The target was the copper chaperone PCu(A)C from Oxalobacteraceae.

Target sequence: MSLRSVSLFFCALAISVSAHAHEYTVGALHIGHPHARATVPGQPSGGAFLSIENTGKDADKLISVSTPAAKSAEIHTMSMDGNVMKMREVGEIALAPAATVDMKPGNGYHIMLIGLTQPLKAGDKFPLTLTFQKAGKIEVSVSVTDMSGKSPEAMHQH

Starting minibinder sequence: QIQPFVRQFRRIIRRGLRYARQIIRRVRRRGLSPREERREIRRELRRLGRDVIELIRELMQDLMWYLSPEEKGPQINPKEFIKYMTILAKQ

Co-folded model of the target and the binder:
């Protein structure tokens, strides 16, 4: 009885450790799944996406981004203005305690890569430096995914 | 060239329609009452529709980056985008 209970406890701990693993950590911030969409020939800019979870009690901010993969990088948001989609630079992202910011293509925040130095090809990786107001700097490796990588079938099955 | 975007649009639509047919077949095999069958098909197709719309929005964002993002670039009307891409995808 007690031996079975201890065994289940250790299994639960192992599962919990695996479930909390993030690709990158800086201070209390957990950064997950940095990725970018592949570009077509002649495309001058692209986008990168990631998640940021603030597990701390103090607020923080993402205040800048940079990469050698582009002439510059900016924090942008995509929104509807009347009947049209528009992009707008926002400059920073507030990270309240216990909040998660999840960047997704097509709506909301993204990291805009302006003046790409080379096309982004599926399977490529490039460095991206994130600067947080409190936590400081961290470099993450951004994985480039195929522009056609998600299908309705694949999304629905998950 | 916009041809890669047209090809991707066509792929999204074609696979979406194929999966919708699979959903209908799957639900019909469950032996539900006619009322329950219609309800489940509607629920699953609505979820699929949201997923397709999300993929189309991602493609629109890719096109905006292609067209010149350093200016507050071209504004895209989603309804016009879908209309034009549908026309081009059938050529």
């Amino acid at each position: 009885m007690s031996l079975r209970s201890v065994s289940l406890f250790f299994c639960a701990l192992a599962i919990s450790v695996s479930a909390h693993a993030h690709e990158y950590t800086v201070g209390a911030l957990h950064i997950g799944h940095p990725h970018a969409r592949a570009t077509v020939p002649g495309q001058p800019s692209g986008g990168a996406f990631l998640s940021i979870e603030n597990t701390g009690k103090d607020a923080d901010k993402l205040i800048s981004v940079s990469t050698p993969a582009a002439k510059s990088a900016e924090i942008h948001t995509m929104s509807m203005d009347g009947n049209v989609m528009k992009m707008r630079e926002v400059g920073e992202i507030a990270l309240a305690p216990a909040a998660t910011v999840d960047m997704k293509p097509g709506n909301g925040y993204h990291i805009m890569l302006i003046g790409l130095t080379q096309p982004l090809k599926a399977g490529d990786k490039f460095p991206l430096t994130l600067t947080f107001q409190k936590a400081g700097k961290i470099e993450v490796s951004v994985s480039v995914t195929d522009m056609s990588g998600k299908s309705p079938e694949a999304m629905h099955q998950h | 060239q916009i041809q890669p975007f047209v090809r991707q649009f066509r792929r999204i639509i074609r696979r979406g329609l194929r999966y919708a047919r699979q959903i209908i077949r799957r639900v019909r095999r469950r032996g539900l009452s006619p009322r329950e069958e219609r309800r489940e098909i509607r629920r699953e197709l609505r979820r699929l529709g949201r997923d397709v719309i999300e993929l189309i929005r991602e493609l629109m964002q890719d096109l905006m980056w292609y067209l010149s993002p350093e200016e507050k670039g071209p504004q895209i009307n989603p309804k016009e985008f879908i209309k034009y891409m549908t026309i081009l995808a059938k050529q």

All structures and outcomes described here were computed, and none was confirmed by experiment.

## Mutant 1: Pro78Met

The Pro78Met replacement raised the predicted affinity, and this mutant became the template. In the binder's third helix, the proline had rested against target Met80. Methionine kept that contact and formed a backbone hydrogen bond with target Asn83, which binder Lys79 now also touched. Proline has no amide hydrogen to donate, so freeing the backbone may have mattered as much as lengthening the side chain.

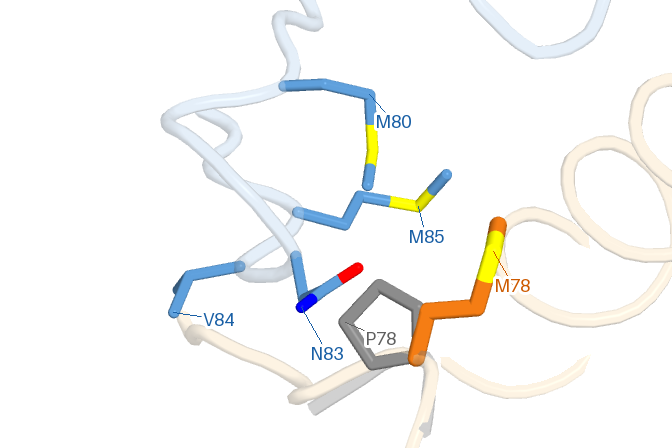
Pro78Met beside target Met80, Asn83, Val84 and Met85, with the old side chain in gray, the new one in orange and the target's residues in blue. Throughout, dashed lines are the polar contacts of just the one model drawn; the description keeps to bonds found in a majority of the models.

## Mutant 2: Phe5Tyr and Leu48Met

Versus the template, the Phe5Tyr and Leu48Met mutant was predicted to bind about equally well, and it was set aside. In the binder's first helix, Tyr5 preserved the contact with target Val40, reached Met147 and hydrogen-bonded to Gln43. In the second helix, Met48 only grazed target Pro152, against which leucine had packed. Hydrogen bonds from binder Glu44 and Asp51 to target His156 also disappeared, so gains and losses may have cancelled.

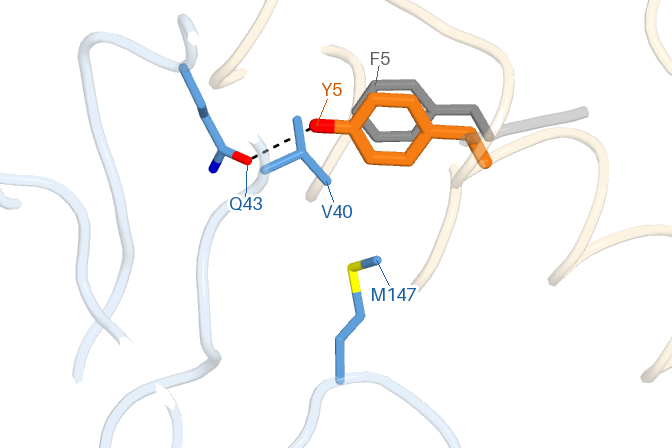
Phe5Tyr with target Val40, Gln43 and Met147.

## Mutant 3: Met64Tyr and Gln75Ile

Put simply, Met64Tyr with Gln75Ile left the binder sticking much as before in the model, and the template stood. Tyr64, in the second helix, still lay against target Met85 and Met87 but lost target Met78. In the following loop, glutamine had contacted target Val84 and Lys86, whereas Ile75 merely brushed Val84 and Met85. New hydrogen bonds from binder Arg57 and Ser68 to target Gly106 and Ser45, respectively, may have compensated.

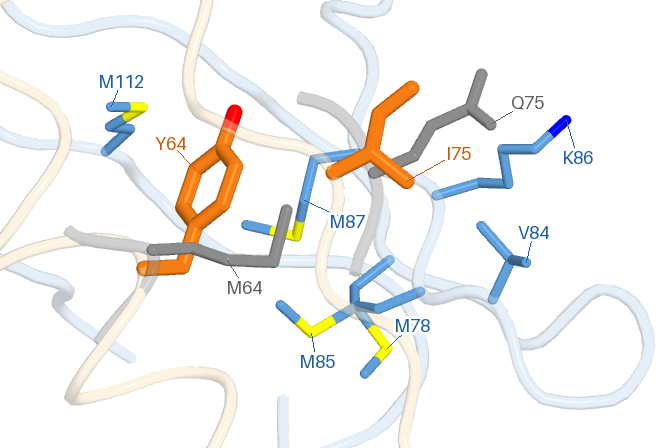
Met64Tyr and Gln75Ile with target Met78, Val84, Met85, Lys86 and Met87.

## Mutant 4: Gln61Asp

For Gln61Asp, the computed verdict was a loss, and the template was retained. Gln61, in the binder's second helix, had hydrogen-bonded to target His110 and the backbone of Gly106. Aspartate kept these bonds, although binder Asp62 lost its packing against target Arg37 and binder Trp65 lost target Phe49. One possible explanation is that a charged carboxylate is costlier to shield from water than a neutral amide, particularly beside the nonpolar target residues Met78 and Pro105.

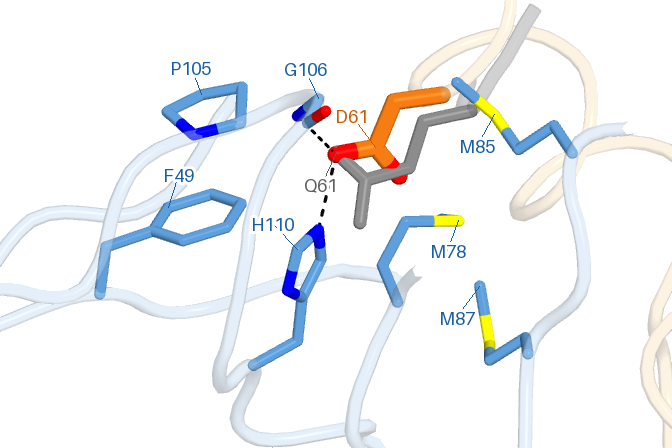
Gln61Asp with target Phe49, Met78, Pro105, Gly106 and His110.

## Mutant 5: Trp65Phe and Pro69Gly

With Trp65Phe and Pro69Gly, both in the second helix, the predicted grip tightened, and the pair entered the template. Phenylalanine gave up the tryptophan's contacts with target Ser45 and Phe49 but remained against Gly46, Gly47, Met87, His110 and Met112. Gly69 made no lasting contact, whereas proline had touched target Met112. Meanwhile, binder Gln61 reached target Phe49 and binder Met64 regained target Lys86. A smaller ring or a more flexible backbone may have let the helix settle, but the two effects could not be separated.

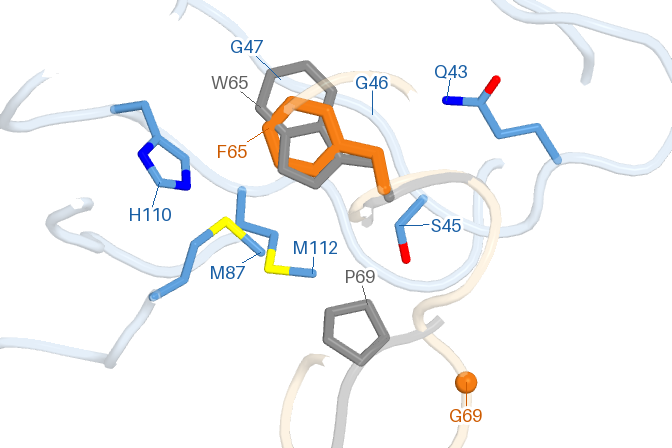
Trp65Phe and Pro69Gly with target Ser45, Gly46, Gly47, Met87, His110 and Met112.

## Mutant 6: Asn77Tyr

Had Asn77Tyr been adopted, the target would have been held more weakly according to the prediction, so the template stayed. Asparagine in this binder loop had only skimmed target Asn83 and Val84. Tyrosine leaned against Val84, and binder Arg18 gained a salt bridge with target Glu153. These added contacts did not account for the decline.

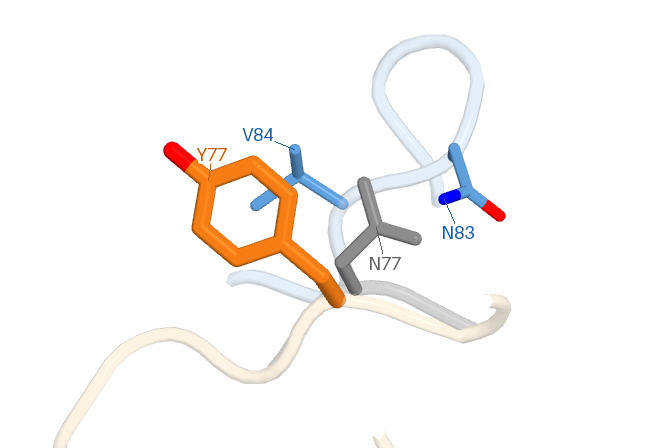
Asn77Tyr beside target Asn83 and Val84.

## Mutant 7: Gln61Val

Gln61Val lowered the predicted affinity and was not carried forward. Valine made nonpolar contacts with target Met78, Met85 and Pro105, but could not reproduce the glutamine's hydrogen bonds to target Gly106 and His110. Binder Glu58 also lost its salt bridge with target Lys150. Together with the aspartate result, this suggested that the site suits a side chain that can hydrogen-bond without carrying a charge.

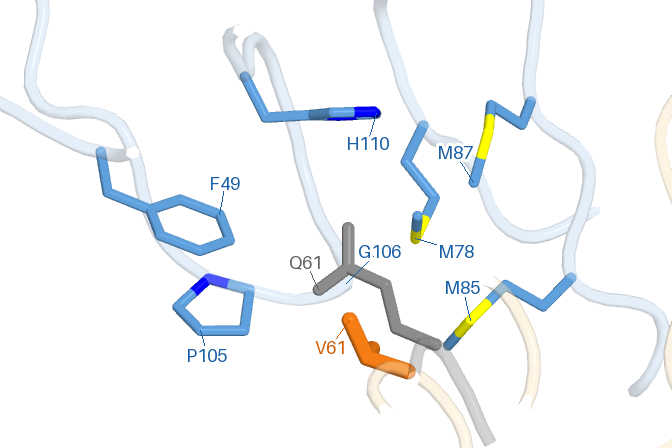
Gln61Val with target Met78, Met85, Pro105, Gly106 and His110.

## Mutant 8: Gln75Glu

Relative to the template, Gln75Glu was probably an equally good binder by computation, and it was not retained. The glutamate stayed beside target Lys86 and added Val84, but formed no salt bridge with the lysine despite their opposite charges. As with the earlier isoleucine, this loop position appeared tolerant of quite different chemistry.

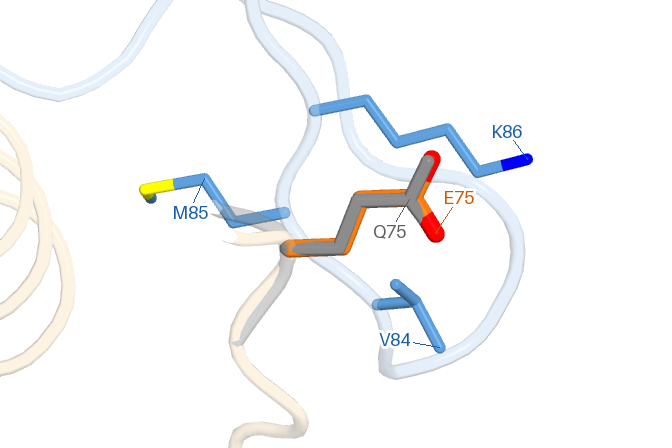
Gln75Glu with target Val84, Met85 and Lys86.

## Mutant 9: Glu44Ser and Gln61His

In plain terms, the mutant carrying Glu44Ser and Gln61His was expected to stick about as tightly as the template, which remained in place. Serine, in the binder's second helix, lost the glutamate's hydrogen bond to target His156. His61 preserved the bonds to target Gly106 and His110 and lay against target Phe49 and Met78. Histidine is polar and largely uncharged, so it plausibly stood in for glutamine, although it was not tested alone.

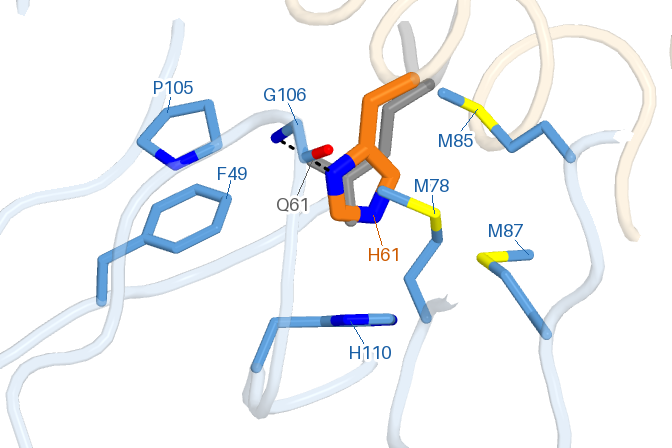
Gln61His with target Phe49, Met78, Gly106 and His110.

## Mutant 10: Arg57Lys and Glu70Tyr

Arg57Lys combined with Glu70Tyr was judged a gain in predicted binding and became the new template. Both positions lay in the binder's second helix. Arginine had spanned target Met80, Met85 and Gly106, while lysine touched only Met85. Glu70 had no stable partner, but tyrosine hydrogen-bonded to the backbone of target Gly42 and rested on Pro44. Binder Phe65 also reached target Phe49. An aromatic ring with a hydroxyl suits a loop offering a proline and exposed backbone, although the benefit could not be assigned to either replacement alone.

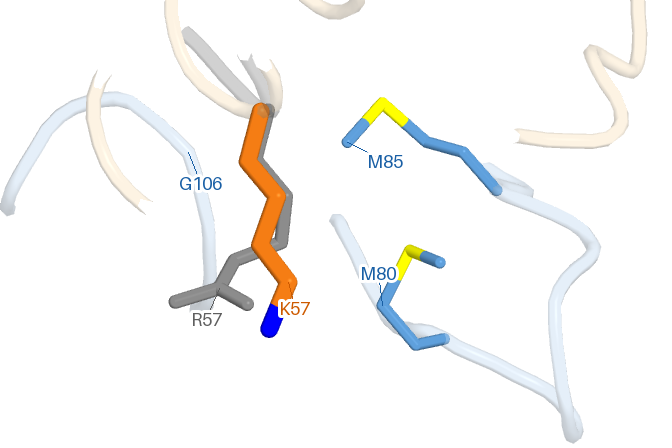
Arg57Lys with target Met80, Met85 and Gly106.

## Mutant 11: Asp51Tyr and Tyr66Asn

The modelled grip loosened with Asp51Tyr and Tyr66Asn, leaving the template unchanged. In the second helix, Tyr51 traded the aspartate's hydrogen bond to target His156 for one to the backbone of Lys150, and spread across Ser151, Pro152 and Met155. Asn66 kept target Gln43 but lost Val40. The binder's first helix also shed contacts with target Met147, Ser148 and Glu153. Losing aromatic cover over Val40 may have contributed, as may displacement by the bulkier Tyr51.

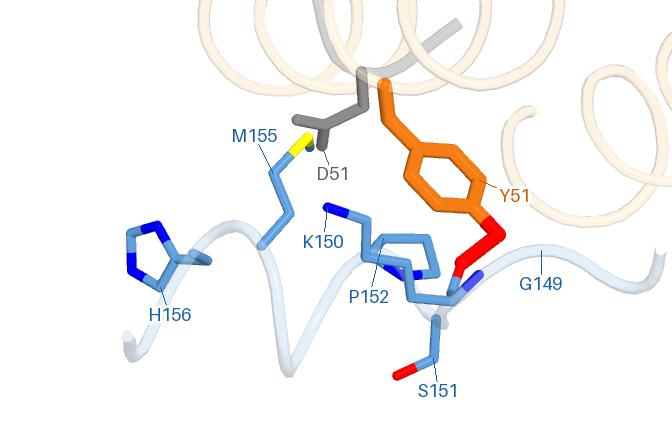
Asp51Tyr with target Lys150, Ser151, Pro152, Met155 and His156.

## Mutant 12: Gly69Asp and Asn77Asp

Adopting Gly69Asp and Asn77Asp would have weakened the predicted hold on the target, and neither was kept. Gly69 had lightly touched target Pro44 and Ser45, whereas Asp69 found no consistent partner. Asp77, like asparagine, only grazed target Asn83 and Val84. Nearby, binder Tyr70 lost its hydrogen bond to target Gly42, and binder Phe65 parted from target Phe49. The added charges thus gained no partners and may have unsettled their neighbours.

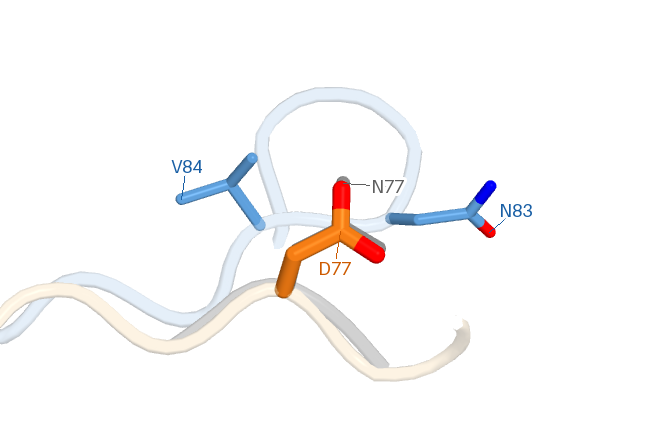
Asn77Asp beside target Asn83 and Val84.

## Mutant 13: Lys57Leu and Ile76His

Predicted affinity fell sharply with Lys57Leu and Ile76His, and the template was kept. Leucine contacted target Met80 and Gly106 as well as Met85, much as the original arginine had. His76, in the binder's loop, retained the backbone hydrogen bond with target Met85. However, binder Gln61 lost its packing against target Pro105 and Gly106, and binder Met64 lost target Lys86. The centre of the interface may have been disturbed, but the contacts did not readily explain so large a drop.

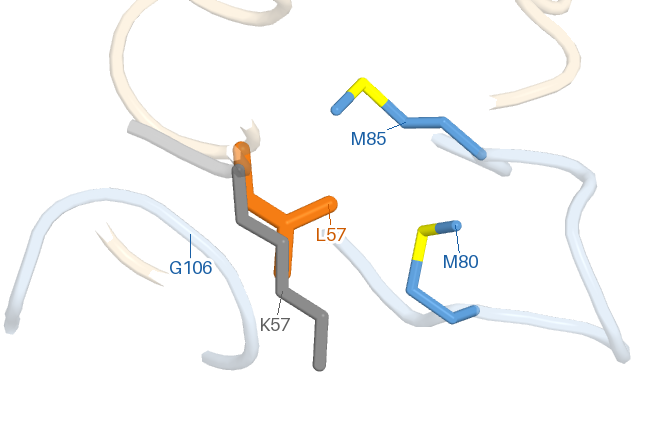
Lys57Leu with target Met80, Met85 and Gly106.

## Mutant 14: Leu55Gln

Compared with the template, Leu55Gln was predicted to be about as good a binder, and it was not taken forward. Leucine, in the second helix, had nestled against target Lys150, Ser151, Pro152 and Met155, while glutamine made no persistent contact. Binder Tyr19 and Glu44 also lost target His156. That these losses cost so little suggested that the target's C-terminal segment contributed only modestly.

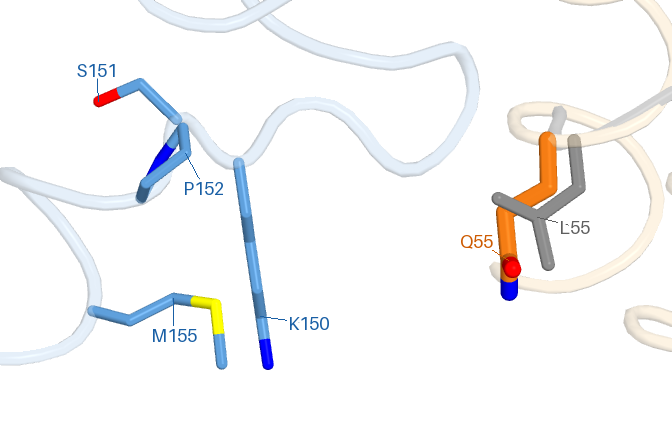
Leu55Gln with target Lys150, Ser151, Pro152 and Met155.

## Mutant 15: Lys57Met and Phe65Ile

Simply stated, Lys57Met with Phe65Ile made the binder stick less tightly in the model, and the template prevailed. Met57 added contacts with target Met80 and Gly106. Ile65 kept target Gly46 and Met112 but lost Gly47, Phe49, Met87 and His110. A short, branched side chain probably could not cover this surface as an aromatic ring did, although a cost from Met57 could not be excluded.

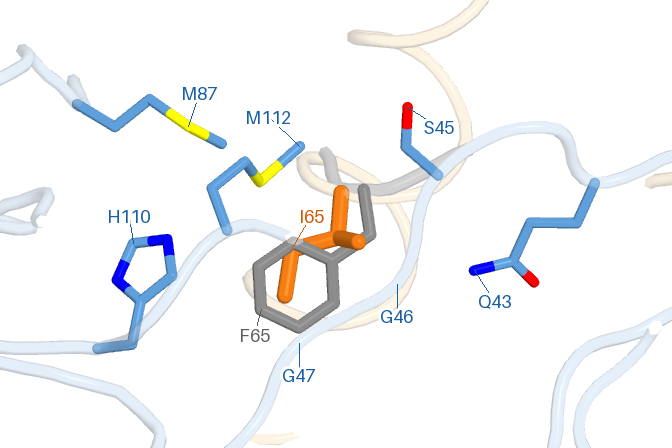
Phe65Ile with target Gly46, Gly47, Met87, His110 and Met112.

## The final design

The best design was mutant 10, which carried Arg57Lys, Trp65Phe, Pro69Gly, Glu70Tyr and Pro78Met. It was predicted to bind far better than the starting design, with a confidently modelled interface.

Final sequence: QIQPFVRQFRRIIRRGLRYARQIIRRVRRRGLSPREERREIRRELRRLGRDVIELIKELMQDLMFYLSGYEKGPQINMKEFIKYMTILAKQ

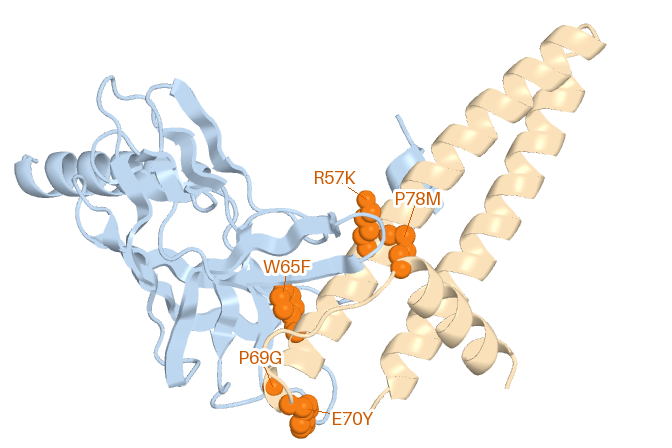
The final complex, with the target in pale blue, the binder in pale orange and the side chains that differ from the start as orange spheres.

## What the target wants from a binder

The predictions favored an interface centred on the binder's second helix. Position 65 suited an aromatic ring, with phenylalanine covering target Gly46, Gly47, Phe49, Met87, His110 and Met112. Position 61 suited an uncharged polar side chain, glutamine or possibly histidine, able to hydrogen-bond near target Gly106 and His110. Around these, binder Met60 and Met64 met the target's methionine-rich strands, while binder Glu58 and Asp62 paired with target Arg37, although of these only position 64 was varied.

On one flank, the favored design placed Tyr66 and Tyr70 against the target loop from Val40 to Pro44, with glycine at binder position 69. On the other, it made backbone hydrogen bonds from binder positions 76 and 78 to target Met85 and Asn83. Methionine in place of proline at 78 was the only replacement to improve the prediction on its own. Positions 55 and 75 appeared permissive.

The predictions disfavored aspartate or valine at binder position 61 and tyrosine at 77. They also disfavored the pairs Asp51Tyr with Tyr66Asn, Gly69Asp with Asn77Asp, Lys57Met with Phe65Ile and, most strongly, Lys57Leu with Ile76His. Added contacts alone did not ensure better predicted binding, and the models favored keeping the central aromatic packing and polar bonds intact.